Substitutions in a nanobody against a DUF1450 protein

The nanobody covers a helical surface of a DUF1450 domain-containing protein from Bacillota, where hydrophobic and aromatic side chains lie among charged ones.

Target sequence: MKKIKVCKRCSNLDVDKIKIYGKELNYKVKVGCIGKCSRSCPELTDKFVGRLDKQFIICDSQEEFLKQMYELK

Starting nanobody: QLQLVESGGGLVQAGGSMRLSCAASGSLDDYASGWHRQAPGKQRELVAAISDRVIIYDDSVKGRFTISRDNTKNTVYLQMNSLKVEDTAVYYCARLGLYPNGQDYWGQGTQVTVSS

Computed backbone of the complex, before any changes:
Amino acid sequence: MKKIKVCKRCSNLDVDKIKIYGKELNYKVKVGCIGKCSRSCPELTDKFVGRLDKQFIICDSQEEFLKQMYELK
Amino acid sequence: QLQLVESGGGLVQAGGSMRLSCAASGSLDDYASGWHRQAPGKQRELVAAISDRVIIYDDSVKGRFTISRDNTKNTVYLQMNSLKVEDTAVYYCARLGLYPNGQDYWGQGTQVTVSS
């Protein structure tokens, strides 16, 4: 089962939308610490970030992040 | 542009029931739609969502609220039973944009007030 983890504070994502879309796409969705954030890596402040399985994903927009979720095998 | 029109809100006694409706001016197929709520001084929160494949509820409403959809009428319903004072909020209908169609649409909101 595909896994996604996002952080309410650090991901810049609409977490409710991620929960809905993740369930649509058959992901196990978790909310919590993702191991990197804008506090430790300031260049991530304007980025949309999370973990898809074991990969840390960095996107320029929420739509791009949703696309990564859609495309993961 | 998609229009969403909520109805069914109002005042209800604690323990009572209420049904909200949201009529869409276009198809809800291939989208997620549902209900969010916002109490005074609080952030908007997801209440329930429904799509072709899934139904999701917030933990605070499981077992009390039921979301359903009538595709022939492009309408989403929220049946709210065993209402609590804590359920008092403005309830918003939404059709949420997912990949590849990212645009969200929101209704104007309908007030639900639960009196003790």

All structures are computed, and each verdict on binding is a prediction from a modelled interface, not a measurement. Numbering runs sequentially along each chain, without an antibody scheme. Every substitution is made in the template, the best nanobody so far.

Round 1. What does S51->R + G102->E, in CDR2 and CDR3, do?

Result: Predicted binding is greatly reduced, and the template stays. Binder S51 hydrogen-bonds to target E24, while G102 only grazes target K17. Both new charges look complementary, yet the variant cannot be placed reliably. Arginine may be too long for the serine's space, but either substitution could be responsible.

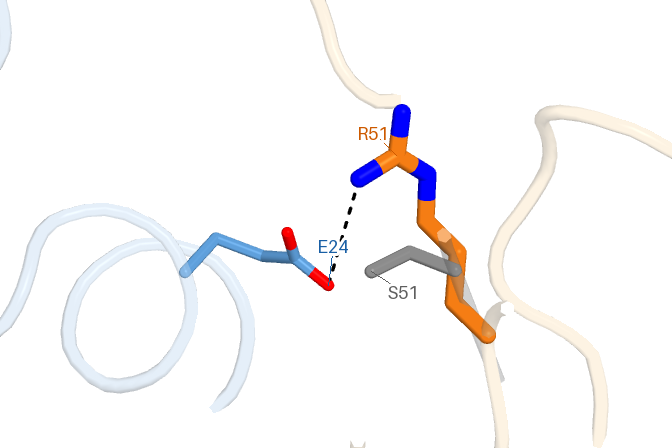
S51->R near target E24, with the old side chain gray, the new one orange and target residues blue. Here and below, any dashes link polar atoms that lie close in one sampled model; some don't hold up in repeat predictions, and the text doesn't count them.

Round 2. How does Y99->T in CDR3 fare?

Result: Predicted binding is improved, and T99 enters the template. The tyrosine lies against target Y21, L66, K67 and Y70, whereas threonine merely brushes Y21. Binder P100 now meets target L66 and K67, and binder L98 trades target K17 for E24. The smaller residue may let the loop settle more favorably.

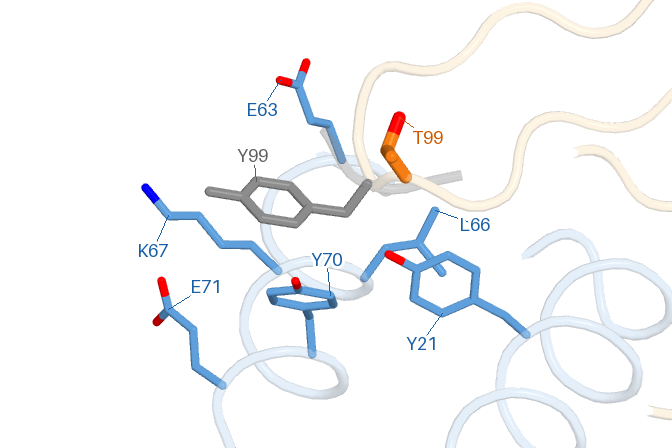
Y99->T with target Y21, E63, L66, K67, Y70 and E71.

Round 3. What follows from A49->I + D104->W, in CDR2 and CDR3?

Result: The modelled interaction gets far weaker, so neither is kept. In the template, A49 rests on target I20 and D104 forms a salt bridge with target K17. The variant has no dependable binding geometry. Crowding near I20 and loss of the charge pair are both plausible causes.

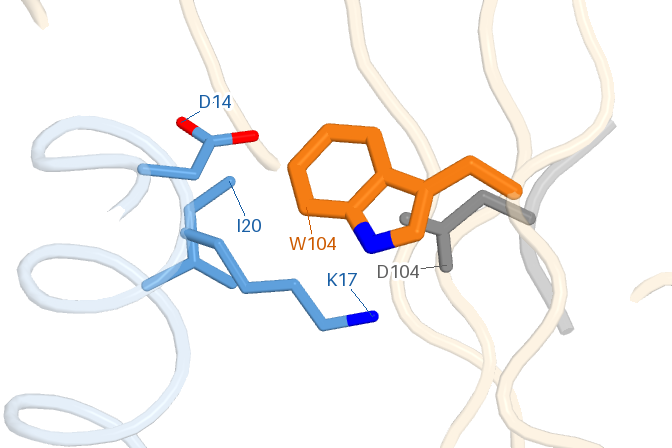
D104->W, overlaid on the template's pose, with target D14, K17 and I20.

Round 4. What is the effect of D52->S + T99->G, in CDR2 and CDR3?

Result: The pair is predicted to weaken binding and is dropped. Neither residue at binder position 52 makes lasting contact, and glycine, like threonine, only skims target Y21. Despite gains elsewhere, binder P100 loses target L66 and binder N101 loses target E63, possibly because glycine loosens the loop.

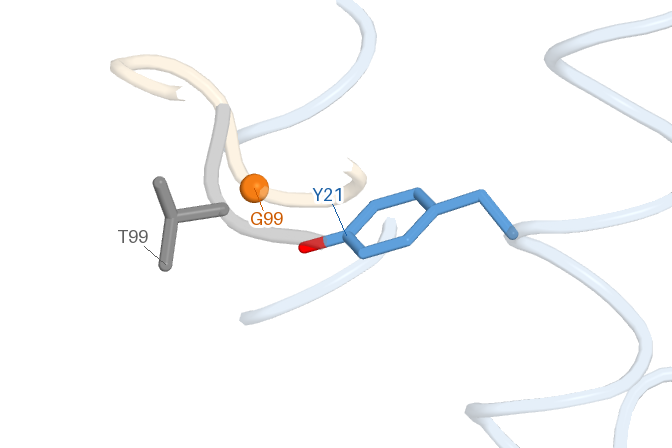
T99->G beside target Y21.

Round 5. What happens with N101->T in CDR3?

Result: Predicted binding is essentially unchanged, and N101 stays. Both small polar side chains sit against target E63. An added contact between binder P100 and target Y70 brings no clear benefit.

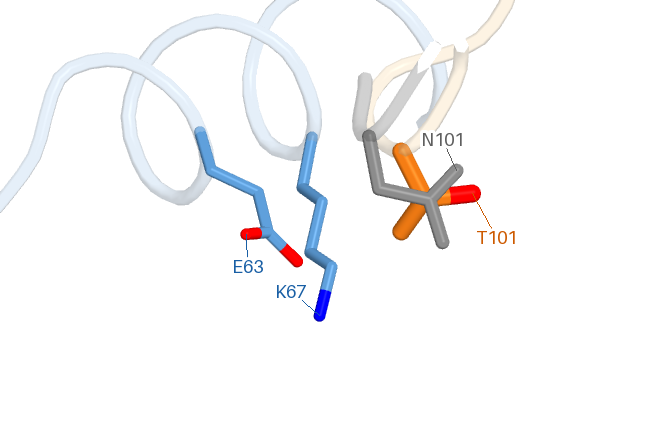
N101->T with target E63 and K67.

Round 6. How does the design respond to P100->V in CDR3?

Result: It is predicted to bind worse, so proline remains. P100 nestles against target Y21, L66 and K67, while the valine variant finds no reliable placement. Valine is also hydrophobic, so its shape, branched next to the backbone, may be what suits this loop poorly.

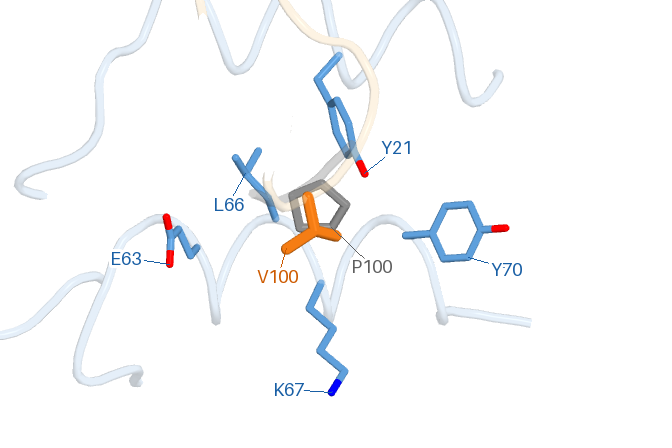
P100->V with target Y21, E63, L66, K67 and Y70.

Round 7. What does L96->Y + G97->A in CDR3 do?

Result: Predicted binding is stronger, and both join the template. Leucine hardly reaches target I20, but tyrosine presses against it, plausibly covering more of this hydrophobic side chain. Alanine only grazes target K17 and Y21, though it may stiffen the loop. The credit cannot be divided between them.

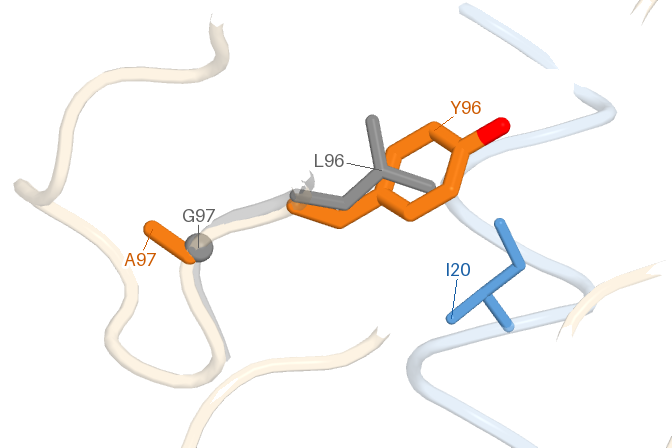
L96->Y + G97->A beside target I20.

Round 8. What comes of Y96->M in CDR3?

Result: The modelled interaction stays about the same, and Y96 is retained. Methionine keeps the contact with target I20 and adds target K17, which also hydrogen-bonds to the backbone of binder A97. Reach and hydrophobic surface may matter more here than an aromatic ring.

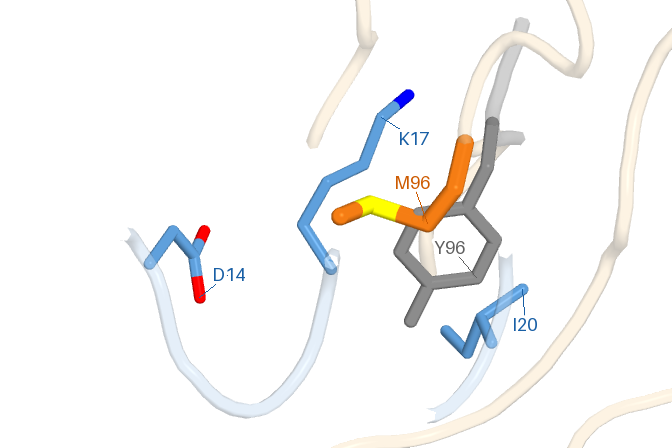
Y96->M with target D14, K17 and I20.

Round 9. How does I56->T + P100->L, in CDR2 and CDR3, fare?

Result: Predicted binding is about level, so the template stands. At binder position 56, threonine keeps target K23 but loses I20. Leucine holds target L66 and K67 and extends to Y70. A loss and a gain may cancel, and proline is evidently replaceable in this combination.

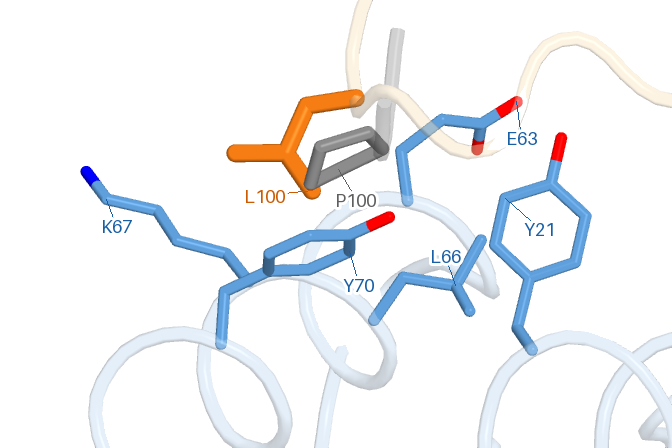
P100->L with target Y21, E63, L66, K67 and Y70.

Round 10. What is the effect of V54->Y + D104->W, in CDR2 and CDR3?

Result: Predicted binding is roughly unchanged, and neither is adopted. Tyrosine keeps target K23, adds E24 and hydrogen-bonds to the I20 backbone. Tryptophan gives up the salt bridge but spreads over target D16, K17, I20 and Y21. Binder A49 and I56 both lose target I20, perhaps offsetting these gains. Tolerance of tryptophan here casts suspicion on A49->I in round 3, although the templates differ.

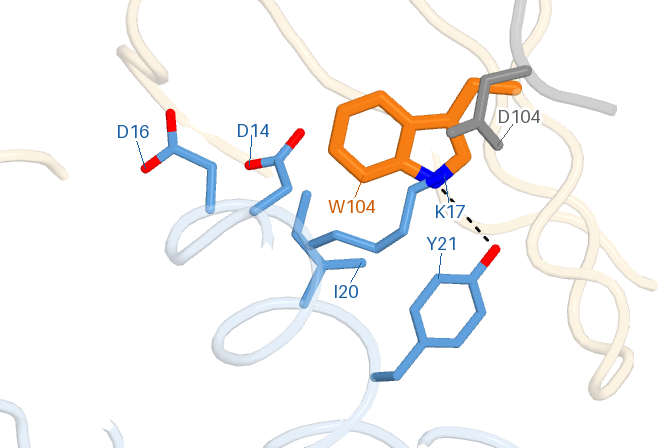
D104->W with target D14, D16, K17, I20 and Y21.

Round 11. What happens with A32->I in CDR1?

Result: Predicted binding is reduced, and alanine stays. Alanine scarcely meets target I20, while isoleucine leans on both I20 and E24. However, binder A49 loses target I20 and binder V54 loses target K23, suggesting that the extra bulk displaces CDR2.

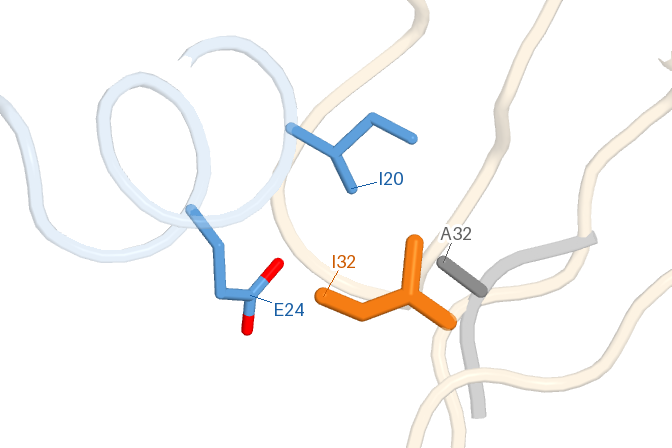
A32->I with target I20 and E24.

Round 12. What does T99->G in CDR3 do on its own?

Result: The modelled interaction gets weaker, so threonine is kept. Either residue only brushes target Y21, and the contacts do not explain the difference. Greater loop flexibility would fit both this result and round 4.

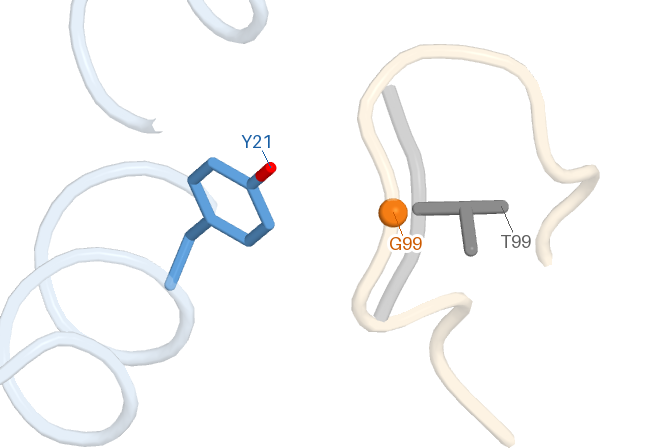
T99->G near target Y21.

Round 13. What follows from V54->G + L98->Y, in CDR2 and CDR3?

Result: This variant is predicted to bind worse and is set aside. Glycine gives up most of valine's contact with target K23. Tyrosine lies on target E24 as leucine does and makes a backbone hydrogen bond to target Y21, while binder A49 loses target I20. Thinner CDR2 packing is a possible cause, though neither substitution is tested alone.

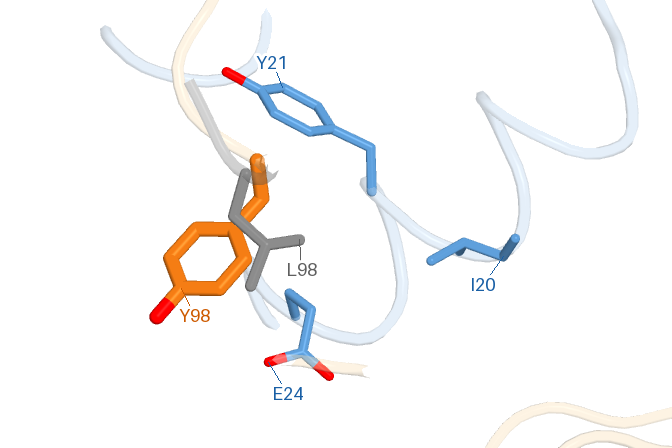
L98->Y with target I20, Y21 and E24.

Round 14. How does R53->Y + D104->Y, in CDR2 and CDR3, fare?

Result: Predicted binding is weaker, and the template stands. The salt bridges from binder R53 to target E24 and from binder D104 to target K17 both vanish. Y53 only skims E24, while Y104 still rests on K17. New backbone hydrogen bonds from CDR3 apparently cannot make up for the charge pairs.

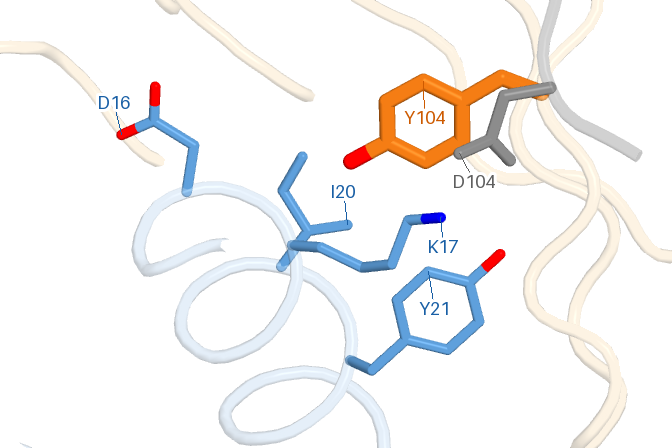
D104->Y with target D16, K17, I20 and Y21.

Round 15. What comes of D29->S + V54->T, in CDR1 and CDR2?

Result: The pair is predicted to strengthen binding and is carried forward. Binder position 29 has no persistent contact before or after, and threonine meets target K23 as valine does. The gains appear in CDR3, where L98 settles on target Y21 and makes a backbone hydrogen bond to target Y70, which P100 also reaches. The effect seems indirect and could stem from either substitution.

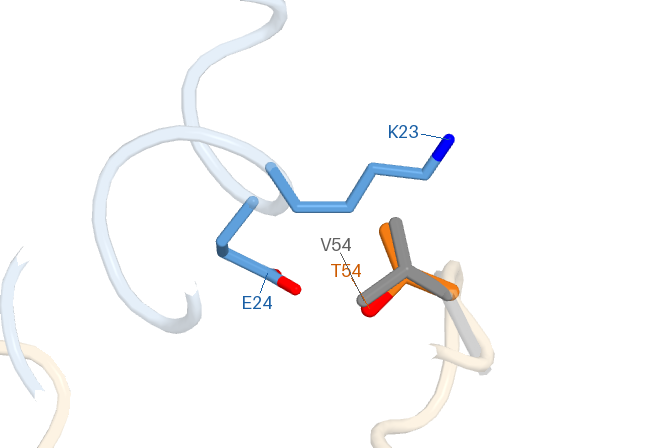
V54->T with target K23 and E24.

Round 16. What is the effect of A97->V in CDR3?

Result: Predicted binding is reduced, so alanine remains. Both residues make only glancing contact with target Y21, leaving no visible explanation. A branched side chain may strain the loop.

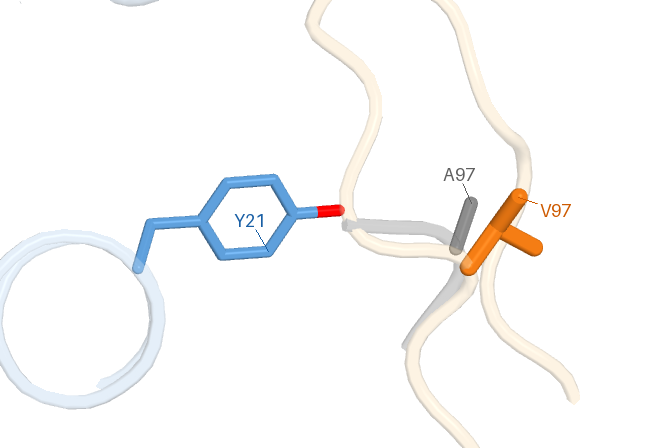
A97->V beside target Y21.

Round 17. How does the design respond to N101->Y in CDR3?

Result: It is predicted to bind worse, and N101 is retained. Asparagine sits against target E63, but tyrosine moves to K67. Binder L98 also loses its backbone hydrogen bonds to target Y21 and Y70, so the large ring probably shifts the loop.

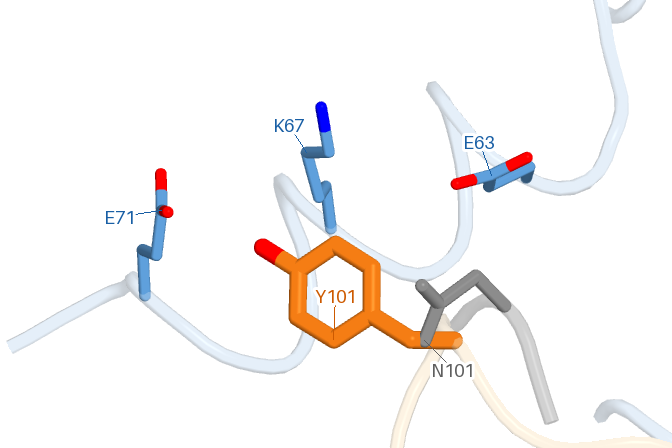
N101->Y with target E63, K67 and E71.

Round 18. What does A97->Y + D104->W in CDR3 do?

Result: The modelled interaction gets weaker, and neither is kept. Binder Y97 gains a backbone hydrogen bond to target Y21 as binder L98 loses its own. Tryptophan covers target K17 and I20 but cannot form the salt bridge. Bulk at 97, the missing charge, or both may be responsible.

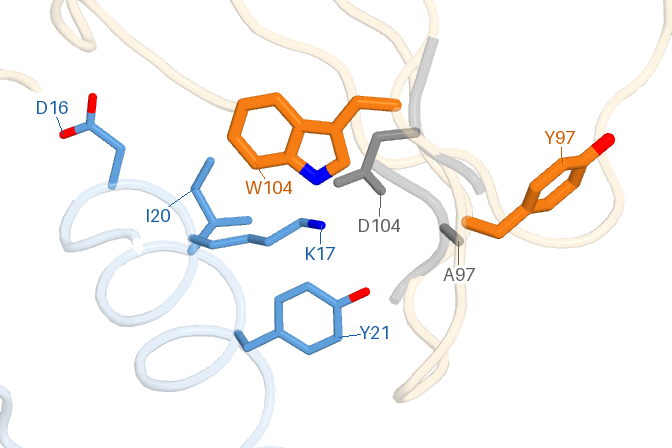
A97->Y + D104->W with target D16, K17, I20 and Y21.

The best design overall comes from round 15 and carries D29->S + V54->T + L96->Y + G97->A + Y99->T. It is predicted to bind far better than the starting nanobody, with moderate confidence in the modelled interface.

Final nanobody: QLQLVESGGGLVQAGGSMRLSCAASGSLSDYASGWHRQAPGKQRELVAAISDRTIIYDDSVKGRFTISRDNTKNTVYLQMNSLKVEDTAVYYCARYALTPNGQDYWGQGTQVTVSS

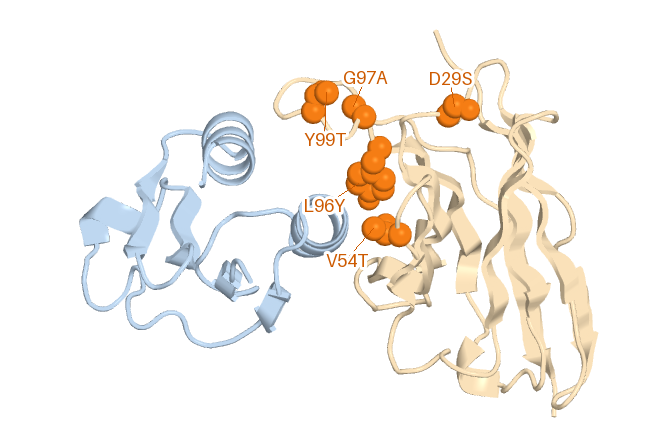
The final complex, with the target pale blue, the binder pale orange and side chains that differ from the start as orange spheres.

Against this target, the predictions favor hydrophobic cover for I20, supplied by binder L46, A49, I56 and a long side chain at 96, either tyrosine or methionine. Polar partners flank this center: binder S51 and R53 engage target E24, binder D104 pairs with target K17, and framework H36 and L46 meet target D16. Binder T54 and I56 lie along target K23.

In CDR3, the favored arrangement has L98 against target Y21 and E24, with backbone hydrogen bonds to target Y21 and Y70. Position 99 does better with threonine than with tyrosine or glycine. Proline at 100, or perhaps leucine, covers target L66, K67 and Y70, and a small polar residue at 101 meets target E63.

The predictions argue against more bulk at binder positions 32, 97 and 101, and against valine at 100. Less certainly, since the evidence comes from paired substitutions, they disfavor larger residues at 49 and 51, glycine at 54, and removing the charges at 53 and 104 together.